# An antibody Fv against a Terriglobia AAA family ATPase

A leucine lies exposed on a helix of this AAA family ATPase from Terriglobia, offering a greasy foothold among lysines. The starting antibody Fv covered it with loops from both its heavy and light chains.

Target: MAEAVIFVGLPGSGKTTYFQEHFAATHEHVSRDVQQSTAREAALIDECLRSGRSFVVDNTNATRAVRALYIRRAKAAGFRILSYFFDTPARTAIGRNNHRKDKRRIPVPAILKAAKHLEPPSLDEGIDEIETIRPEPDSDRETFTQPAS

Starting design: VH: QVQLQQSGPGLVKPSQTLSLTCGISGDYDKNNVYAYNWLRQSPSRGLEWLGRTIILDFIQNDYAVSMKSRITINPDTSRNQFSLQLNSVTPEDTAVYYCARMTYGVSPSNLDVEAVWGRGTLVTVSS VL: QSVLTQPPSASGTPGQRVTISCSGSSSNIGSQVVNWYQQVPGKPPKLLIYYDDDRASGVSDRFSGSKSGTSASLAISGLQSEDEADYYCEAYDSSLGSEVFGGGTKLTVL

Structure prediction before any mutation:
């Protein structure tokens, strides 16, 4: 059965790593970072829907409105709709974003706006199944007030 | 109540280094992200962002590209302060200099933003 | 000139609604958050609006922010004499690698 998988999560929440580990062998990778244009993203999705190829939309997909665009099209093509919610604390996402030397760093306010306006995925959007991905608790981290310079 | 206290000389000669310090009084919550900014304001250039330091498990410094060859911002957590050094000043660096702390909530129960600015320090660059 | 363009002045009478615009590009307003600041003469700027349209703590609901495309707006309803101030928009610009401010709008309450 063909699947449309919608990732939901902040920049720096580990979505692409999860794609590589769990989906790369069986699903097409739809990502703004990979296609580098909205037109190429849309063309890849259209091809997947026509050919019955499963795919993952690996973007922030923070709001119900953004997700509805994908869900309506995938349902019309008879795809099963899955969502993976990367429930990563904003502080963790900021730290991961700062360490990405091979990519342009996203400004902290943009990450935090996404966090403030994030709408967790819900079955009433027409999603058939939701999986929540949480990082390990931070119980083993040192308490920091501020690092020494 | 958070207050920012600025200190430093108001007169600097051309080619010297402008040095300002901003002291922070008030609460610190480890569950927030704090960005410590330096800005300046002049009639000819308006309000300009110079740079900031963000302190997490590491120090993230960001400087305006136009300034980055001359500017250093240093946090001093032991004194609850942060400083600005601007090298090789010219009269065009004359401005009111501000420090400002942006506080970003990062928990599901608090994603609010607050800002506190210092009163400003007029720095004149002149012979 | 600033990469964020604001009208240099705006005016209104008490009770009116005034809108202050801020025009940018895809490298700033079109892709980044916008903040708004109020500056009363002789005082430092004060945060009014963050993340495009969220009000800072203690800011009256007469102030609202909005964004469409590469333009942002600050609206002030029920104009009052204490609203007379300079207003600045701010956004990160990815081409410049810097936070940028608009040139400011002087609001006069007639």

Every structure here was computed, and every outcome came from comparing modelled interfaces rather than from measurement. Numbering is sequential along each chain, and residues not marked heavy or light belong to the target. Each variant was built on, and compared with, the current lead, initially the starting design.

## Heavy V106→W

Heavy V106, in CDR-H3, packed against R91 and that leucine, L112. With tryptophan, predicted affinity fell sharply. No reliable binding pose emerged, perhaps because the indole was too bulky for the space.

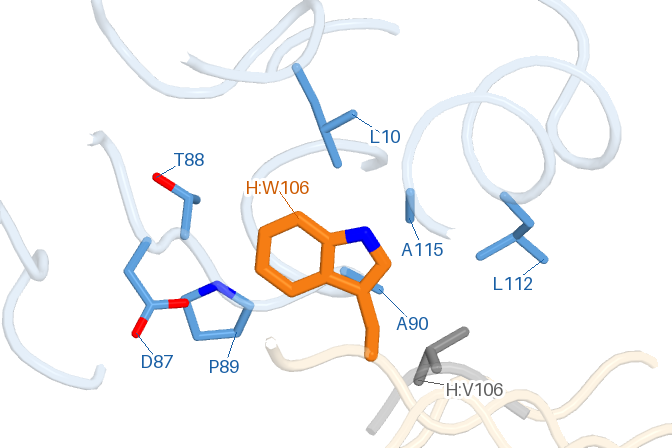
Heavy V106→W near target A90, L112 and A115, with the old side chain gray, the new one orange and target residues blue. These views use one predicted model apiece and draw its polar contacts as dashes; the text follows the consensus of the predictions, so the two can differ.

## Light S94→E

Light S94, in CDR-L3, grazed R104. Glutamate left predicted affinity essentially unchanged. It formed a salt bridge with R32 and a backbone hydrogen bond to R104, but such peripheral contacts may barely repay the cost of displacing water.

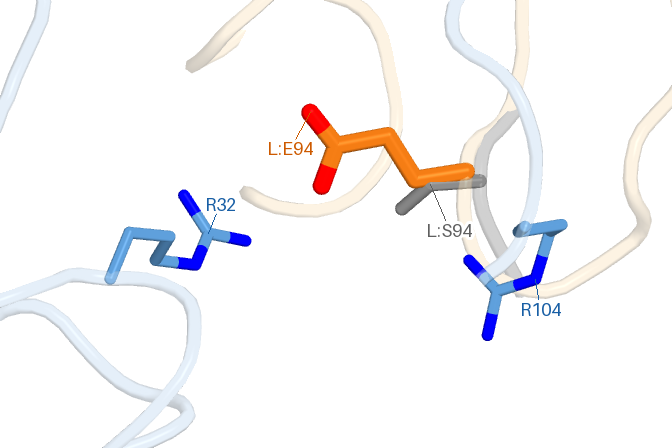
Light S94→E with target R32 and R104, the old binder laid onto the new pose.

## Light Q32→E

Light Q32, in CDR-L1, brushed P107 and A110. The variant scored level with the current lead. Glutamate found no steady partner, as these nonpolar neighbours offer no countercharge, and light D54 stopped packing against K116.

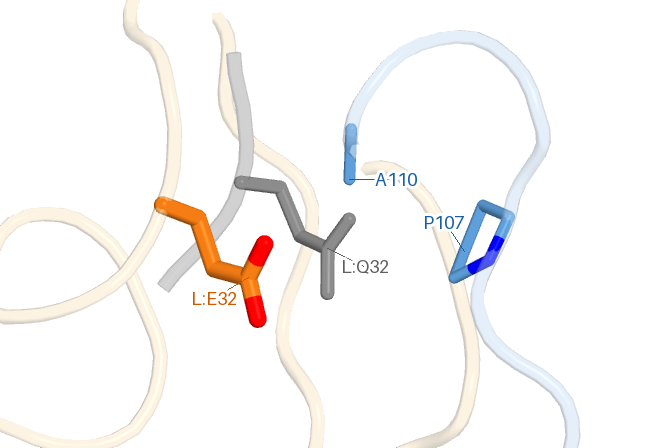
Light Q32→E beside target P107 and A110.

## Light Y51→E

Light Y51, in CDR-L2, lay against P109, L112, K113 and K116. The glutamate variant was far inferior by the score and could not be placed with confidence. Despite the nearby lysines, a carboxylate apparently could not replace a broad ring resting on nonpolar carbon.

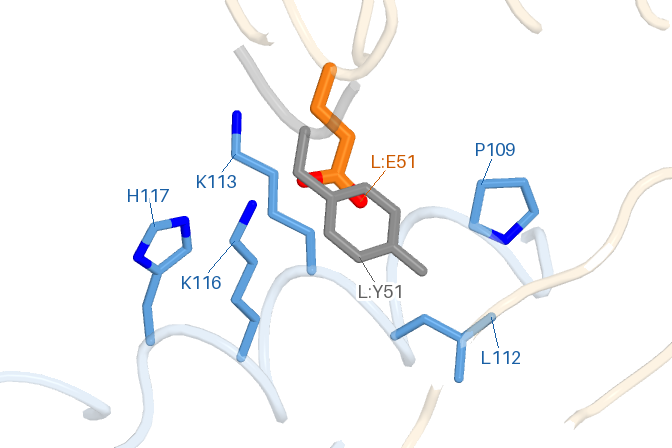
Light Y51→E among target P109, L112, K113, K116 and H117.

## Heavy Y104→I / light Y51→P

Heavy Y104, in CDR-H3, shared P109 and L112 with light Y51. When both were replaced, predicted affinity fell steeply, and no dependable pose remained. Losing two rings probably stripped the hydrophobic patch of its cover, though their individual shares could not be separated.

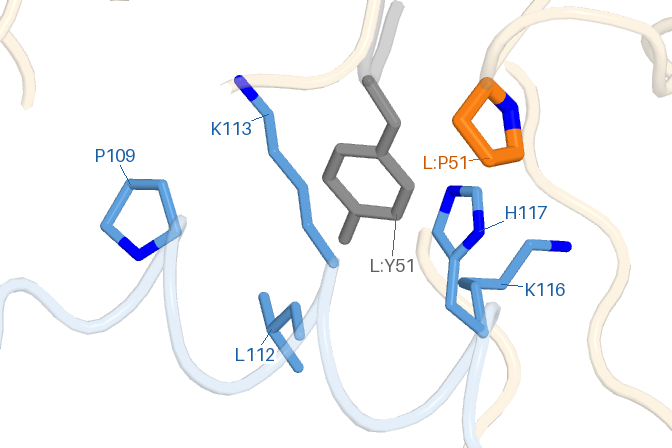
Light Y51→P, one of the two mutations, with target P109, L112, K113 and K116.

## Heavy Y28→E

Heavy Y28, in CDR-H1, packed on Q146 in the target's tail. Predicted affinity held about steady with glutamate. The new residue made no lasting contact, while heavy Q60 gained hydrogen bonds to N98 and R105. The tail contact seemed dispensable.

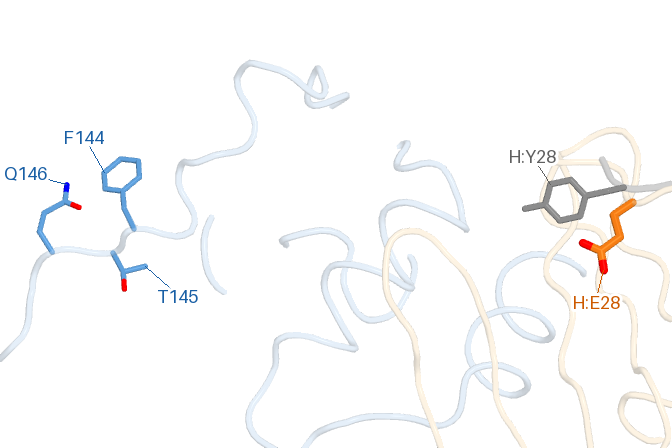
Heavy Y28→E near target F144, T145 and Q146.

## Heavy Y104→L / heavy D112→N

Heavy Y104 covered P109 and L112, and heavy D112, also in CDR-H3, formed a salt bridge with K116. The double variant was inferior by the score, with an uncertain pose. Losing the ring, the charge or both could have been responsible.

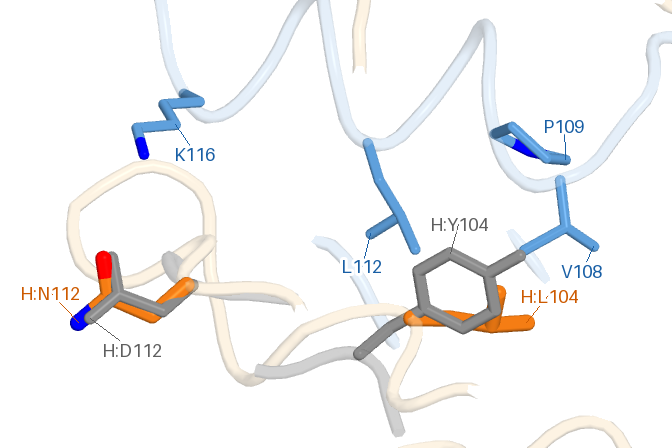
Heavy Y104→L / D112→N with target P109, L112 and K116, the variant laid onto the earlier design's pose.

## Heavy Y28→Q

Neutral glutamine next replaced the tyrosine that rested on Q146. Predicted affinity hardly moved. The pose shifted and glutamine had no steady contact, again suggesting that this position contributed little.

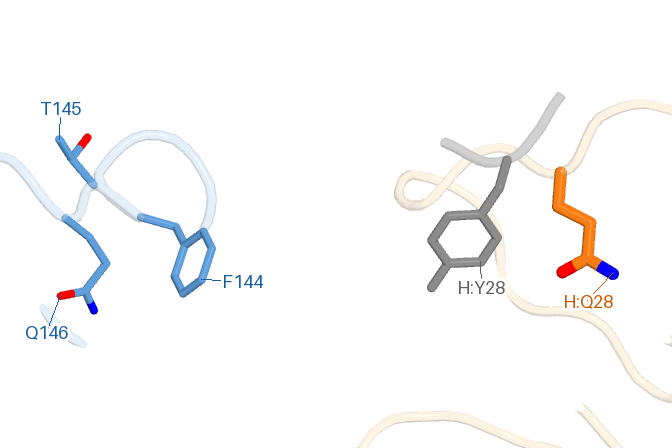
Heavy Y28→Q near target F144, T145 and Q146.

## Heavy I55→V

Heavy I55, in CDR-H2, packed on P147, also in the tail. Valine made no appreciable difference to the score. The shorter side chain lost that apparently minor contact, and heavy Q60 gained a hydrogen bond to N98. The starting design remained the current lead.

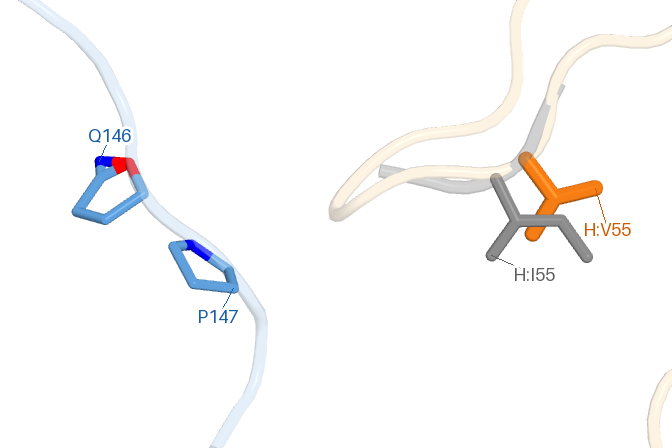
Heavy I55→V beside target Q146 and P147.

## Heavy K30→P / heavy I54→L

Heavy K30, in CDR-H1, skimmed R91 and F144, while heavy I54, in CDR-H2, packed on V108. Predicted affinity rose greatly, and this variant became the current lead.

Proline still only grazed R91 and leucine still met V108, but the pose shifted. Heavy D57 gained a salt bridge with R91, heavy F58 reached I94 and light V33 reached A110, while heavy Y28 left Q146. Removing a positive charge near R91 or reshaping the loops may have allowed a better fit; neither mutation was tested alone.

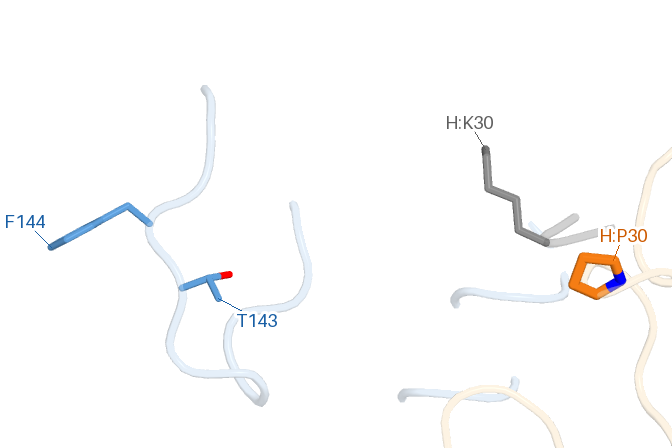
Heavy K30→P, one of the two mutations, near target T143 and F144.

## Heavy D57→G / heavy Y104→E

Heavy D57, in CDR-H2, now paired with R91, and heavy Y104 still lay on P109 and L112. This variant proved far inferior by the score and had no trustworthy pose. Removing a salt bridge and putting a charge against hydrophobic residues were both plausible causes.

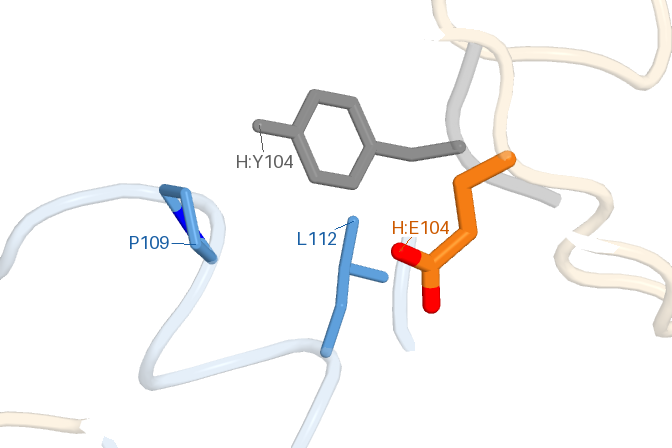
Heavy Y104→E with target P109 and L112, the variant laid onto the earlier design's pose.

## Heavy Q60→R

In the current lead, heavy Q60 of CDR-H2 made only glancing contact with N98 and R105. With arginine, predicted affinity rose, and the mutation was carried forward.

Heavy R60 packed against R105 despite their like charges, as the flat ends of arginines sometimes do. Heavy P30 gained a backbone hydrogen bond to R91 and light D54 a salt bridge with K116, while light V33 left A110. The benefit may therefore have been partly indirect.

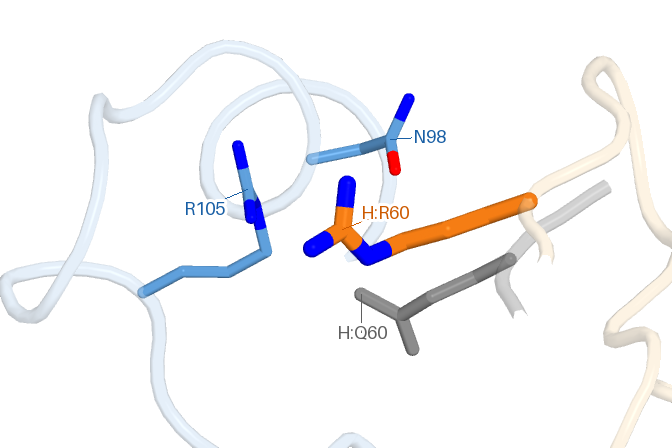
Heavy Q60→R with target N98 and R105.

## Heavy G105→Q / light Y51→I

Heavy G105, in CDR-H3, lay just within reach of L112, and light Y51 spanned P109, L112, K113 and K116. A large fall in predicted affinity followed.

Glutamine found no steady contact, and isoleucine kept only L112 and K113. The shifted pose added packing around I94, N98 and H99 but broke the heavy D57 salt bridge with R91. Reduced coverage of the helix or loss of glycine's flexibility could explain the fall.

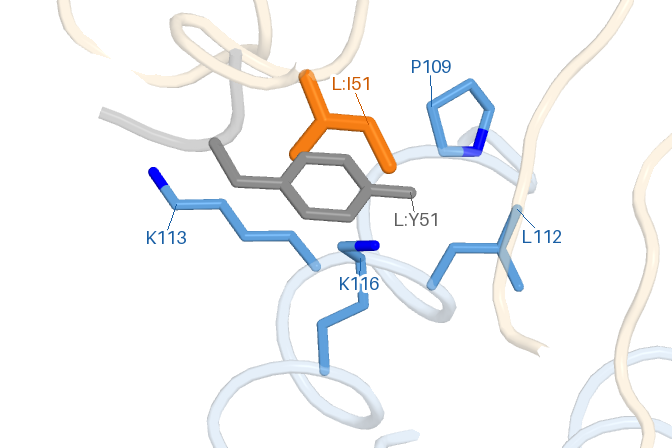
Light Y51→I, one of the two mutations, with target P109, L112, K113 and K116.

## Heavy L111→G

Heavy L111, in CDR-H3, packed on A115 and K116. By the score, the glycine variant was inferior. It scarcely reached K116, the pose shifted, and light D54 also lost its packing there. The leucine had probably steadied this end of the interface.

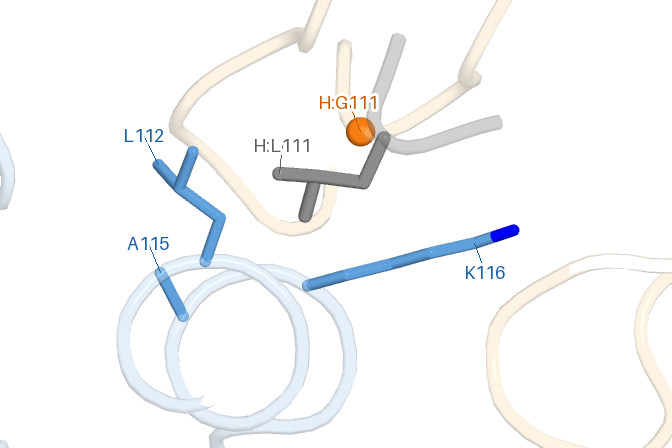
Heavy L111→G beside target L112, A115 and K116.

## Heavy L56→V

Heavy L56, in CDR-H2, rested on R91 and I94. Predicted affinity fell with valine, which met I94 and F144 in a shifted pose. Heavy D57 traded its R91 salt bridge for hydrogen bonds to N98 and H99, and heavy F58 left I94. Leucine's extra reach seemed to hold the loop in register.

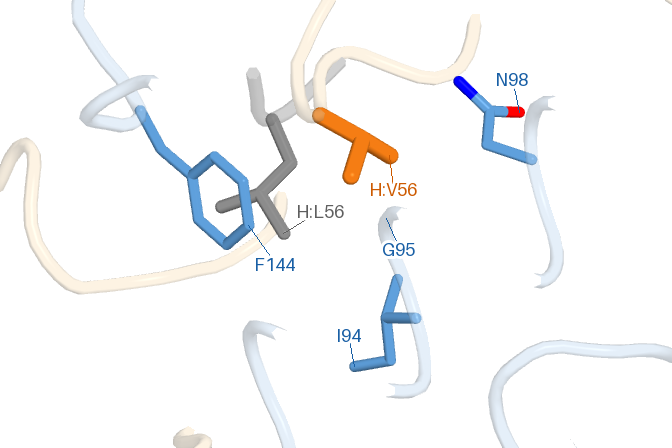
Heavy L56→V with target I94, N98 and F144, the old binder laid onto the new pose.

## Heavy Y104→Q

Heavy Y104, the ring on P109 and L112, was here mutated alone. The variant was far inferior by the score. Glutamine packed on L112 and hydrogen-bonded to its backbone, but P109 was released, and heavy V106 lost L112 and heavy D112 its K116 salt bridge. The ring apparently both covered the patch and positioned CDR-H3.

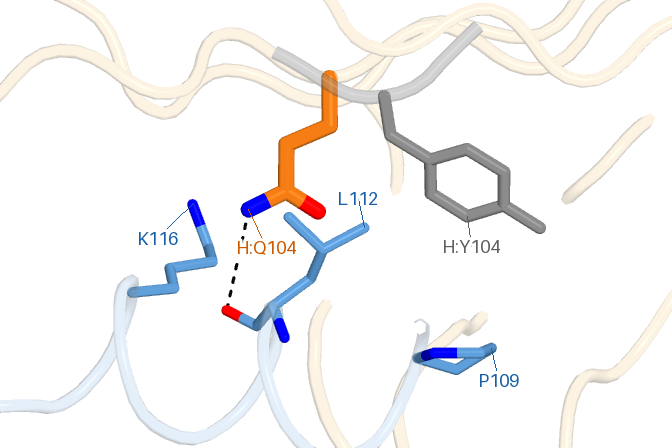
Heavy Y104→Q with target P109, L112 and K116.

## What the target wants

The best design carried heavy K30→P / I54→L / Q60→R. It was far superior to the start by the score, although its predicted interface was only moderately confident.

Final design: VH: QVQLQQSGPGLVKPSQTLSLTCGISGDYDPNNVYAYNWLRQSPSRGLEWLGRTLILDFIRNDYAVSMKSRITINPDTSRNQFSLQLNSVTPEDTAVYYCARMTYGVSPSNLDVEAVWGRGTLVTVSS VL: QSVLTQPPSASGTPGQRVTISCSGSSSNIGSQVVNWYQQVPGKPPKLLIYYDDDRASGVSDRFSGSKSGTSASLAISGLQSEDEADYYCEAYDSSLGSEVFGGGTKLTVL

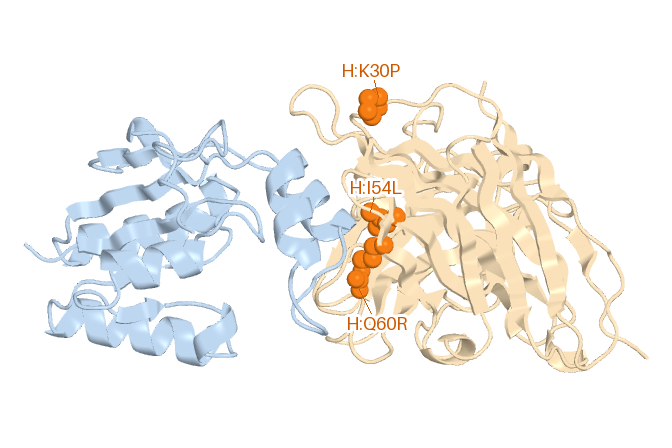
The final complex, with the target pale blue, the binder pale orange and side chains that differ from the start as orange spheres.

The predictions favored tyrosines at heavy 104 and light 51 over P109 and L112, supported by compact heavy V106 and by heavy L111 against A115 and K116. Acids suited the rim, with heavy D112 and light D54 at K116, light D52 at K113 and heavy D57 at R91, though none was tested alone. Around R91 and I94, the models favored leucine at heavy 56, alongside heavy F58 and the heavy P30 / L54 pair. Beside R105, arginine at heavy 60 outscored glutamine.

The predictions argued against replacing either central tyrosine, putting great bulk at heavy 106, or shortening heavy L56 or L111. Extra peripheral acids brought no computed gain, and contacts with Q146 and P147 appeared expendable.